Researcher: The target is N-formylglutamate amidohydrolase from Alphaproteobacteria.

Target sequence: MIVDTHELIPGRPDSGLLIVADHASSRVPEGLDLGICPTVLDRHVAIDIGVEPLVRLLAARLEATAVVARLSRLIVDFNREEDAPGLIPHVSDGIAIPGNAALCAQRREDRLIRYHRAYHGALAGLVEENAPALIVSVHSFTPRLETRPEEQRPWQVGVLYNRDDQAARIAIPMLEAQGWMVGDNQPYSGRDLNYTMNRHAEGNDIPYLGLEIRQDGIADPAGVERWATHLEPVIRSVRDMFA

Starting minibinder sequence: MLIVKIDGEEYEFDIDELNKKAGFDLSDFKAYKYKDIFLIIFKSKDNPDYLPVVPFYQIGKKEFEVKKVVLLRR

Predicted structure:
Amino acid sequence: MIVDTHELIPGRPDSGLLIVADHASSRVPEGLDLGICPTVLDRHVAIDIGVEPLVRLLAARLEATAVVARLSRLIVDFNREEDAPGLIPHVSDGIAIPGNAALCAQRREDRLIRYHRAYHGALAGLVEENAPALIVSVHSFTPRLETRPEEQRPWQVGVLYNRDDQAARIAIPMLEAQGWMVGDNQPYSGRDLNYTMNRHAEGNDIPYLGLEIRQDGIADPAGVERWATHLEPVIRSVRDMFA
Amino acid sequence: MLIVKIDGEEYEFDIDELNKKAGFDLSDFKAYKYKDIFLIIFKSKDNPDYLPVVPFYQIGKKEFEVKKVVLLRR
Repeated sequence: MIVDTHELIPGRPDSGLLIVADHASSRVPEGLDLGICPTVLDRHVAIDIGVEPLVRLLAARLEATAVVARLSRLIVDFNREEDAPGLIPHVSDGIAIPGNAALCAQRREDRLIRYHRAYHGALAGLVEENAPALIVSVHSFTPRLETRPEEQRPWQVGVLYNRDDQAARIAIPMLEAQGWMVGDNQPYSGRDLNYTMNRHAEGNDIPYLGLEIRQDGIADPAGVERWATHLEPVIRSVRDMFA
Repeated sequence: MLIVKIDGEEYEFDIDELNKKAGFDLSDFKAYKYKDIFLIIFKSKDNPDYLPVVPFYQIGKKEFEVKKVVLLRR
């Protein structure tokens, strides 16, 4: 099912899993102009590169329902609170977003109602209907920020959590045993950037696994396949421990 | 029986039947504990591309349950 805010990939109701990808699309709605060069939409500021094809493989192999966002994070960031700085960014990694900088309060509220609240309302309904044992959040991050080129990002995958670290405590040693350099709330911390999981997982006492894959690892189909193969047994095992 | 020390505490895990089937390298494993869940990650004697993982669930002071073995791709 495809709607304005997301695509729903159906899984088995009894899989015990719900997969969520907040930044899986670079789509800008018709009639909305961000004032950016179209090639910016291919870059990490607009989309979590590699996540959509990775989530499709994971959903298929795990027989899990997945929610894949169909809106660029530049329009409104689904993974941020409605009052958060950067919800509708004026600048992202050194790239100015003129269409956002000129946004009046009413047009900002229209984006919240039409997109942010609609997305999270739909996700809340799916969590209620599916009652998953584990929610899996899938993101990717750039190996290098253009604004901070000297900052080292050695982690091939990050595991993120806010207050509920129980899935992280299980998944991190498994990923390390597979040979990955694993970030524990690195490069991004779920204590700072975690709205979707805070609202739908922690808010419902549902365990969740927050994943961030470094984008060079999933930039092509072979990398996507490799990560699906390594992540599937980790996700399955973590779900089974909480089912 | 496998004897494992985690955070200064000693635990015993009955892996004899699992080892007959899975072929664990008992000389090279890592163990982790989170509340009632104990993970033991082995190397396989027969297939270096996979790591057998045994999640033990504590159901009593000295009692553990194993539901299944997980194979991780290396």

Modeller: Every structure and binding outcome here is computed rather than measured.

Researcher: The first design puts phenylalanine in place of Ala31, which has no steady target contact, and isoleucine in place of Leu72, which rests against target Met174, Gln178 and Pro233. Is that neutral for binding?

Modeller: No, it's predicted to be very detrimental, and no reliable bound arrangement emerges. Isoleucine branches closer to the backbone and may fit leucine's place poorly, but either substitution could be responsible. The starting design remains our baseline.

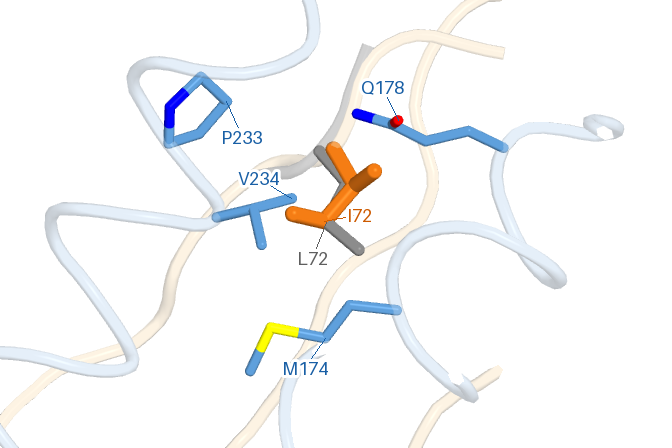
Isoleucine (orange) in place of binder Leu72 (gray), with target Met174, Gln178, Pro233 and Val234 (blue). These views use one predicted model apiece and draw its polar contacts as dashes; the text goes by what most predictions agree on, which may be fewer bonds.

Researcher: Binder Val53 grazes target Met174, and binder Val70 sits against target Ser237. What is the net effect of tryptophan in place of Val53 and threonine in place of Val70?

Modeller: A large predicted loss, with no convincing complex. Tryptophan may crowd the interface, or threonine's hydroxyl may be costly to bury.

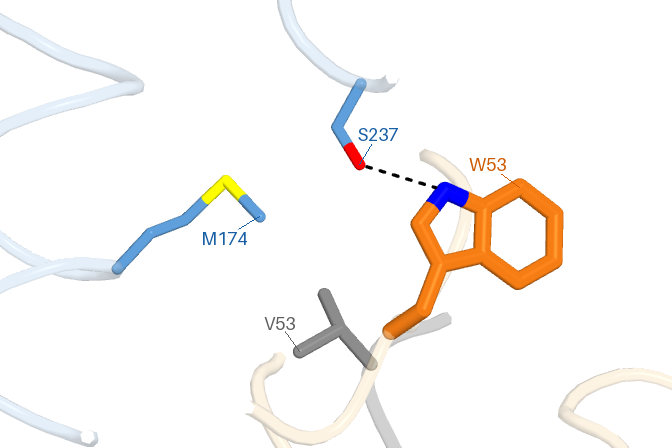
Tryptophan in place of binder Val53, with target Met174 and Ser237.

Researcher: Binder Tyr57 lies against target Met241, and binder Lys68 forms a salt bridge with target Asp240. With phenylalanine in place of Tyr57 and arginine in place of Lys68, is the binder less sticky?

Modeller: No, about equally sticky in the prediction, so the baseline stays. Arginine keeps the salt bridge, while phenylalanine only brushes Met241. Packing gained elsewhere may offset a lost backbone hydrogen bond from binder Arg74 to target His230.

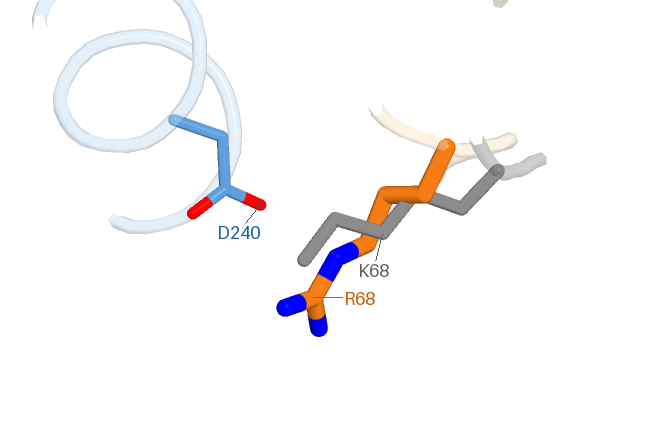
Arginine in place of binder Lys68, with target Asp240.

Researcher: Is it neutral to pair isoleucine in place of Leu72, beside target Met174, with proline in place of Arg74, whose backbone bonds to target His230?

Modeller: No, it's computed to be strongly detrimental, leaving the binder's position uncertain. Proline restricts the backbone and lacks an amide hydrogen, though the isoleucine shared with the first design is also suspect.

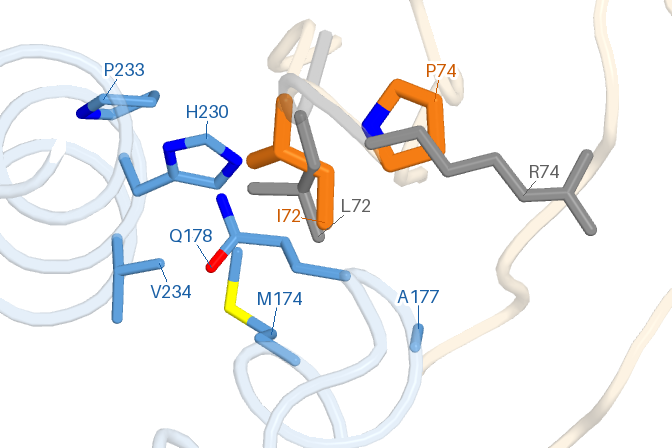
Isoleucine and proline in place of binder Leu72 and Arg74, with target Met174, Gln178, His230 and Pro233.

Researcher: What is the net effect of valine in place of Ile37, which touches target Ile170 and Met241, plus glutamine in place of Leu72, against target Met174 and Pro233?

Modeller: A large loss in predicted binding, without a dependable pose. Valine shortens one nonpolar contact and glutamine makes another polar, so both could weaken the packing.

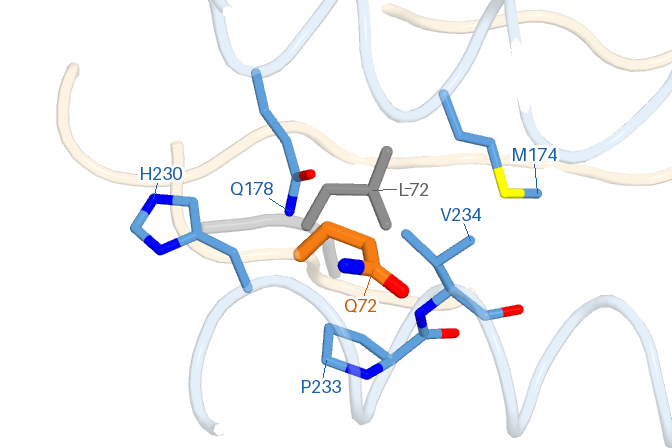
Glutamine in place of binder Leu72, overlaid on the baseline pose, with target Met174, Gln178 and Pro233.

Researcher: Binder Arg73 touches target Thr229 and His230, and its backbone bonds to target Gln178. With threonine in place of Arg73 and histidine in place of the neighbouring Leu72, is the binder less sticky?

Modeller: Yes, it's expected to be far less sticky, and it finds no clear placement. Histidine's polar ring may suit the surface around target Met174 poorly, but I can't separate its effect from threonine's.

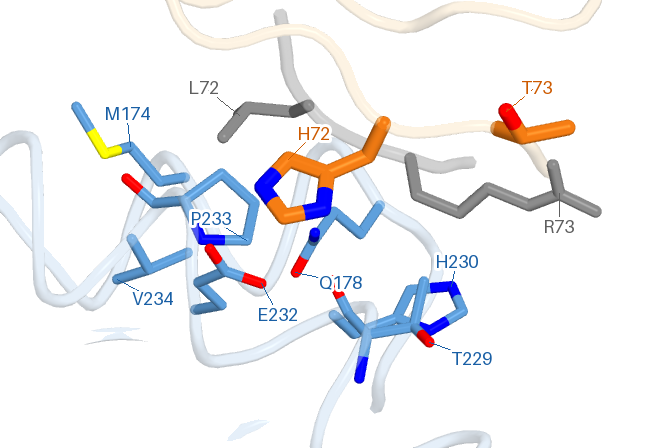
Histidine and threonine in place of binder Leu72 and Arg73, overlaid on the baseline pose, with target Met174, Gln178, His230 and Pro233.

Researcher: Binder Tyr32 leans on target Pro173. Is isoleucine in place of Tyr32 a neutral change?

Modeller: No, it's highly detrimental as modelled. Isoleucine still reaches Pro173, but other contacts shift. Binder Lys30 gains a salt bridge to target Glu176 and binder Tyr34 changes partners, while binder Pro55 and Tyr57 lose their packing against target Met241. The tyrosine may help set how the whole sheet sits on the target's helices.

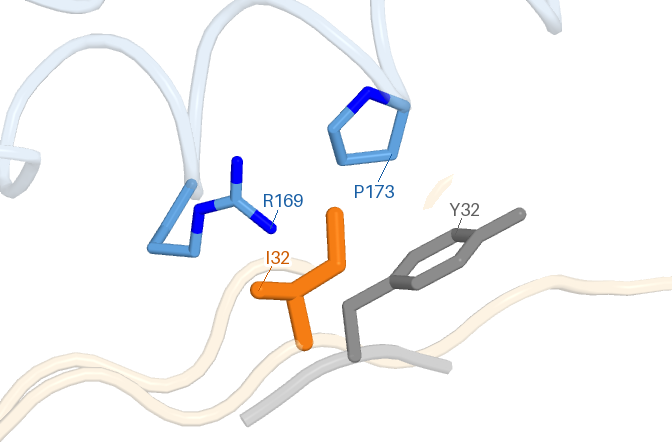
Isoleucine in place of binder Tyr32, with target Arg169 and Pro173.

Researcher: What is the net effect of phenylalanine in place of Tyr32, on target Pro173, with alanine in place of Val70, on target Ser237?

Modeller: A large computed loss, and no trustworthy complex. Keeping the aromatic ring isn't enough in this pair. The missing hydroxyl, alanine's smaller surface or both could matter.

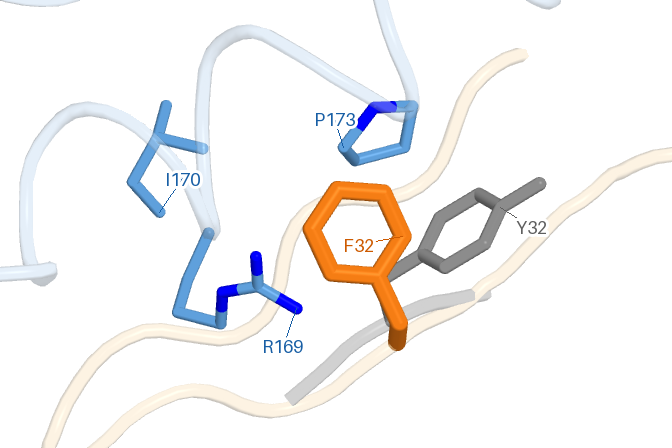
Phenylalanine in place of binder Tyr32, overlaid on the baseline pose, with target Arg169, Ile170 and Pro173.

Researcher: With isoleucine in place of Val70, by target Ser237, and alanine in place of Leu72, by target Met174, Gln178 and Pro233, does the binder become less sticky?

Modeller: Yes, much less by prediction, with no settled binding mode. Alanine probably leaves a gap where leucine sits, although extra bulk at binder position 70 may also hurt.

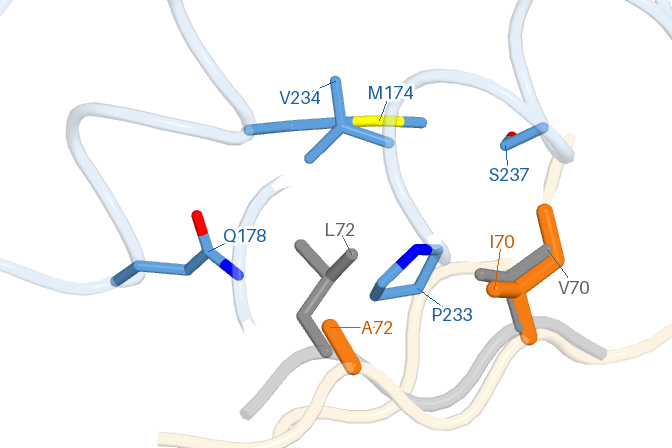
Alanine and isoleucine in place of binder Leu72 and Val70, overlaid on the baseline pose, with target Met174, Gln178, Pro233 and Ser237.

Researcher: Is lysine in place of Tyr57, the ring against target Met241, neutral for binding?

Modeller: No, it's predicted to be greatly beneficial, and this design becomes the baseline. The new lysine only skims Met241, but binder Lys67 now lies against that methionine and binder Val70 reaches target Pro233. The salt bridge from binder Lys68 to target Asp240 disappears, so it looks dispensable. Phenylalanine also loosens the contact at position 57, without a gain in its paired design, so removing the ring or adding a flexible, charged chain may be what lets the binder settle better.

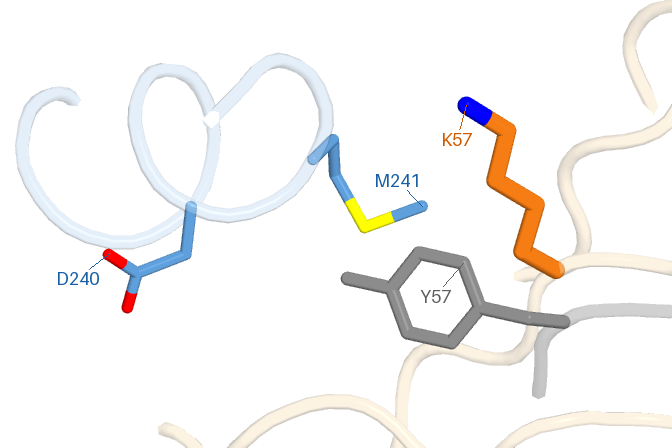
Lysine in place of binder Tyr57, with target Asp240 and Met241.

Researcher: On that baseline, what is the net effect of leucine in place of Arg73, which contacts target Gln178, Thr229 and His230?

Modeller: Essentially no predicted effect, so it isn't kept. Leucine loses Thr229 but still touches His230, and has backbone hydrogen bonds to both Gln178 and His230. Such bonds don't require arginine's side chain, which may explain the tolerance.

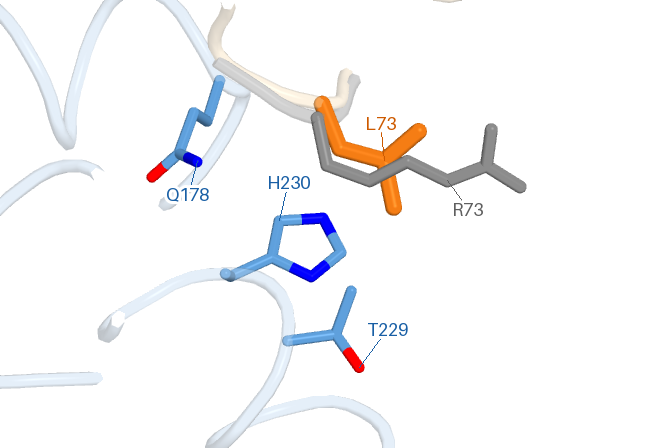
Leucine in place of binder Arg73, with target Gln178, Thr229 and His230.

Researcher: In this baseline, binder Arg74 only grazes target Gln178 and His230. With lysine in place of Arg74, is the binder less sticky?

Modeller: No, it's modelled as about equally sticky, and the baseline stands. Lysine grazes the same residues, as seems reasonable for a swap that preserves charge at the chain's end.

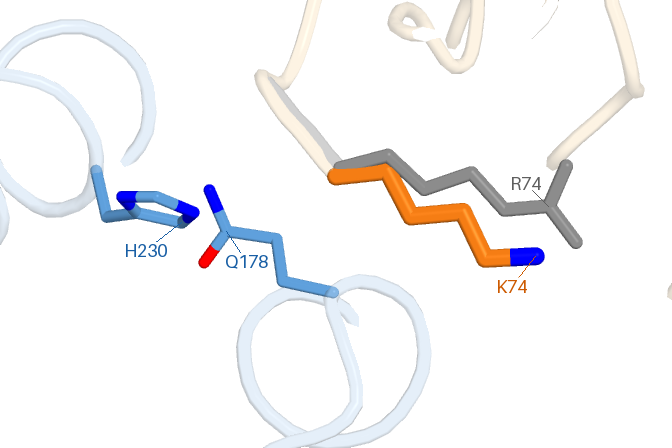
Lysine in place of binder Arg74, with target Gln178 and His230.

Researcher: Is it neutral to put glutamate in place of Leu51, which covers target Ala177, and glutamate in place of the lightly engaged Arg74?

Modeller: No, the prediction is severely detrimental, with no credible docking. Burying a carboxylate against alanine's methyl group would be costly, but the charge reversal at the binder's tail may contribute.

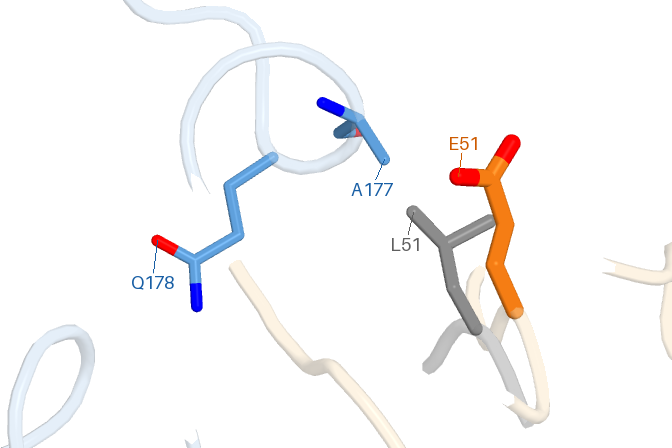
Glutamate in place of binder Leu51, with target Ala177 and Gln178.

Researcher: What is the net effect of methionine in place of Ile41, which meets target Pro173 and Ala177, and aspartate in place of Arg73, beside target Gln178, Thr229 and His230?

Modeller: A large expected loss, and the complex is unresolved. Flexible methionine may pack less snugly, or aspartate, which is poorly suited to strands, may disturb the backbone bond to Gln178. Neither is tested alone.

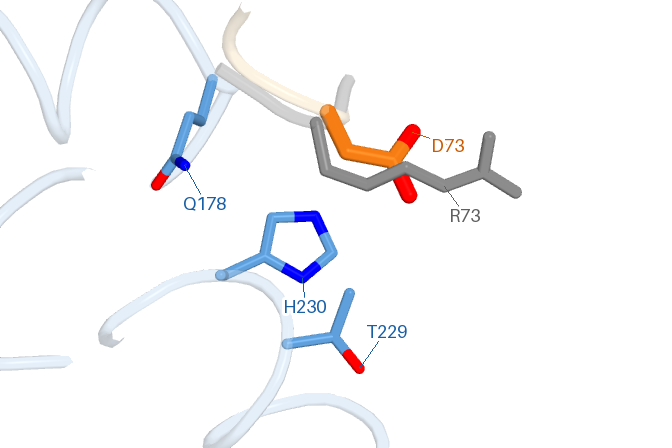
Aspartate in place of binder Arg73, with target Gln178, Thr229 and His230.

Researcher: Ala22, in the binder's helix, has no steady target contact. With tyrosine in place of Ala22 and leucine in place of Arg73, next to target Thr229 and His230, is the binder less sticky?

Modeller: No, it's predicted to be stickier, and both substitutions join the baseline. Binder Leu73 keeps the backbone bond to target Gln178 and rests on His230, while binder Tyr22 makes no lasting target contact. Since leucine alone is about neutral, the gain seems to need the tyrosine, by itself or in combination. The contacts don't explain why.

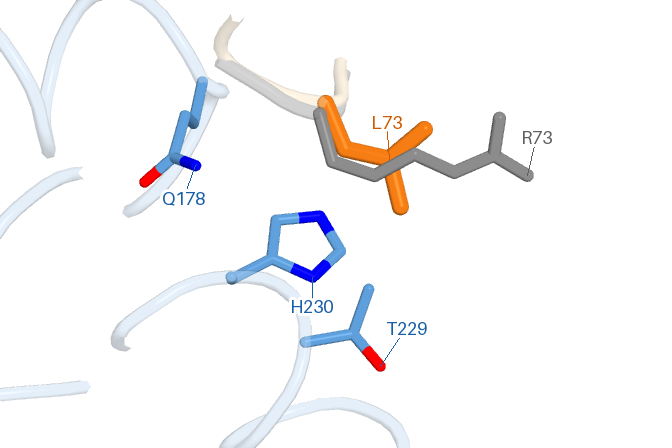
Leucine in place of binder Arg73, with target Gln178, Thr229 and His230.

Researcher: Is alanine in place of Val53, which brushes target Met174, neutral when combined with alanine in place of Leu72, against target Met174, Gln178 and Pro233?

Modeller: No, it's computed to be very detrimental, with no well-defined bound position. Trimming both side chains probably leaves Met174 poorly covered, though their separate shares are unknown.

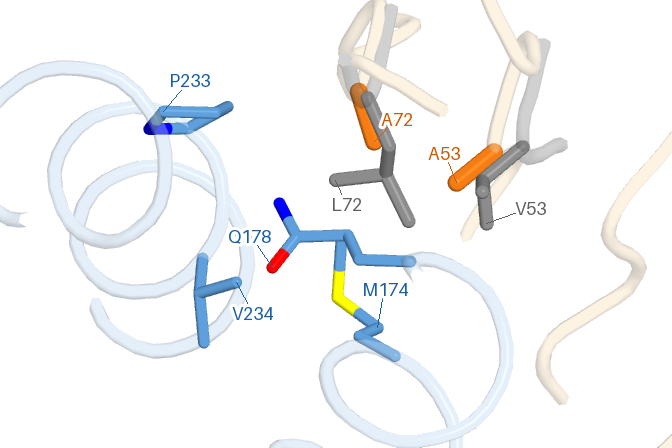
Alanines in place of binder Leu72 and Val53, with target Met174, Gln178, Pro233 and Val234.

Researcher: What is the net effect of lysine in place of Ile37, which nestles against target Ile170 and Met241?

Modeller: A net loss in predicted binding. Lysine retains Met241 and hydrogen bonds to the backbone of target Asp240 and Ala243, but gives up Ile170. Binder Tyr34 leaves target Asp165, Gln166 and Arg169 for target Met241 and Phe242. The new polar bonds apparently don't repay the disrupted contacts.

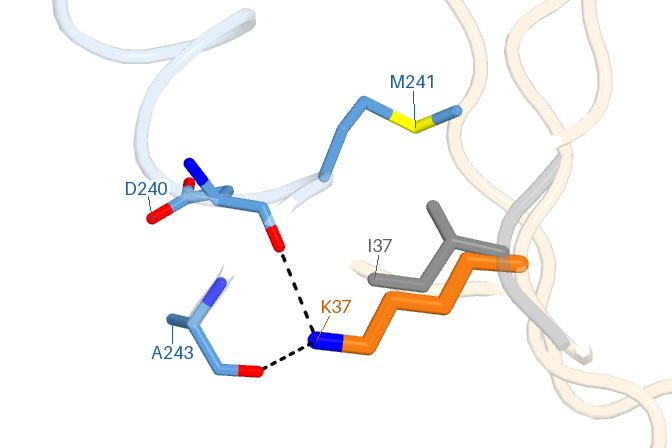
Lysine in place of binder Ile37, with the baseline binder overlaid on the new pose beside target Asp240, Met241 and Ala243.

Researcher: Which design comes out best?

Modeller: The one with tyrosine in place of Ala22, lysine in place of Tyr57 and leucine in place of Arg73. Its predicted binding is far better than the starting design's, and its interface is modelled with confidence.

Final sequence: MLIVKIDGEEYEFDIDELNKKYGFDLSDFKAYKYKDIFLIIFKSKDNPDYLPVVPFKQIGKKEFEVKKVVLLLR

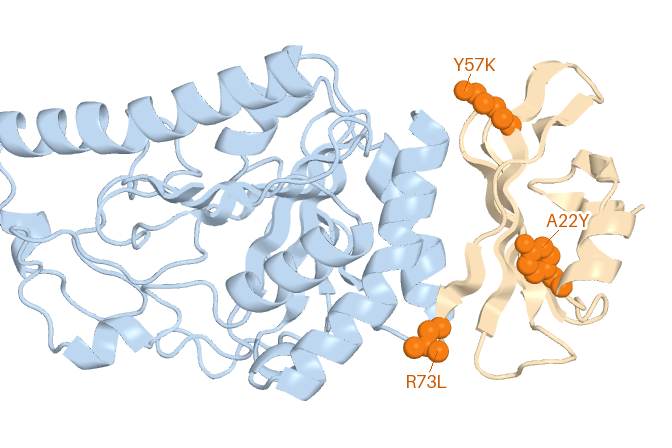
The whole final complex, with the target pale blue, the binder pale orange and side chains that differ from the start as orange spheres.

Researcher: What does this target want from a binder?

Modeller: The predictions favor a mostly nonpolar sheet laid across its helices. Binder Ile37 and Leu39 cover target Ile170, Met174 and Met241, with binder Pro55 and Lys67 also against Met241. Binder Tyr32, Ile41 and Leu51 cover target Pro173 and Ala177. Binder Val70 and Leu72 span target Met174, Gln178, Pro233 and Ser237. Hydrogen bonds join binder Tyr34 to target Asp165, and the backbone at binder position 73 to target Gln178.

On the binder, they favor tyrosine over isoleucine at 32, isoleucine over lysine at 37, and lysine over tyrosine at 57. Position 73 accepts arginine or leucine, position 74 accepts arginine or lysine, and tyrosine at 22 helps alongside Leu73.

They also favor keeping binder Leu72 and Val70, since every design altering either fares far worse, although always with a second substitution. With the same caution, avoid shrinking or overfilling the nonpolar face, making it polar, or adding acidic residues or proline at the binder's tail.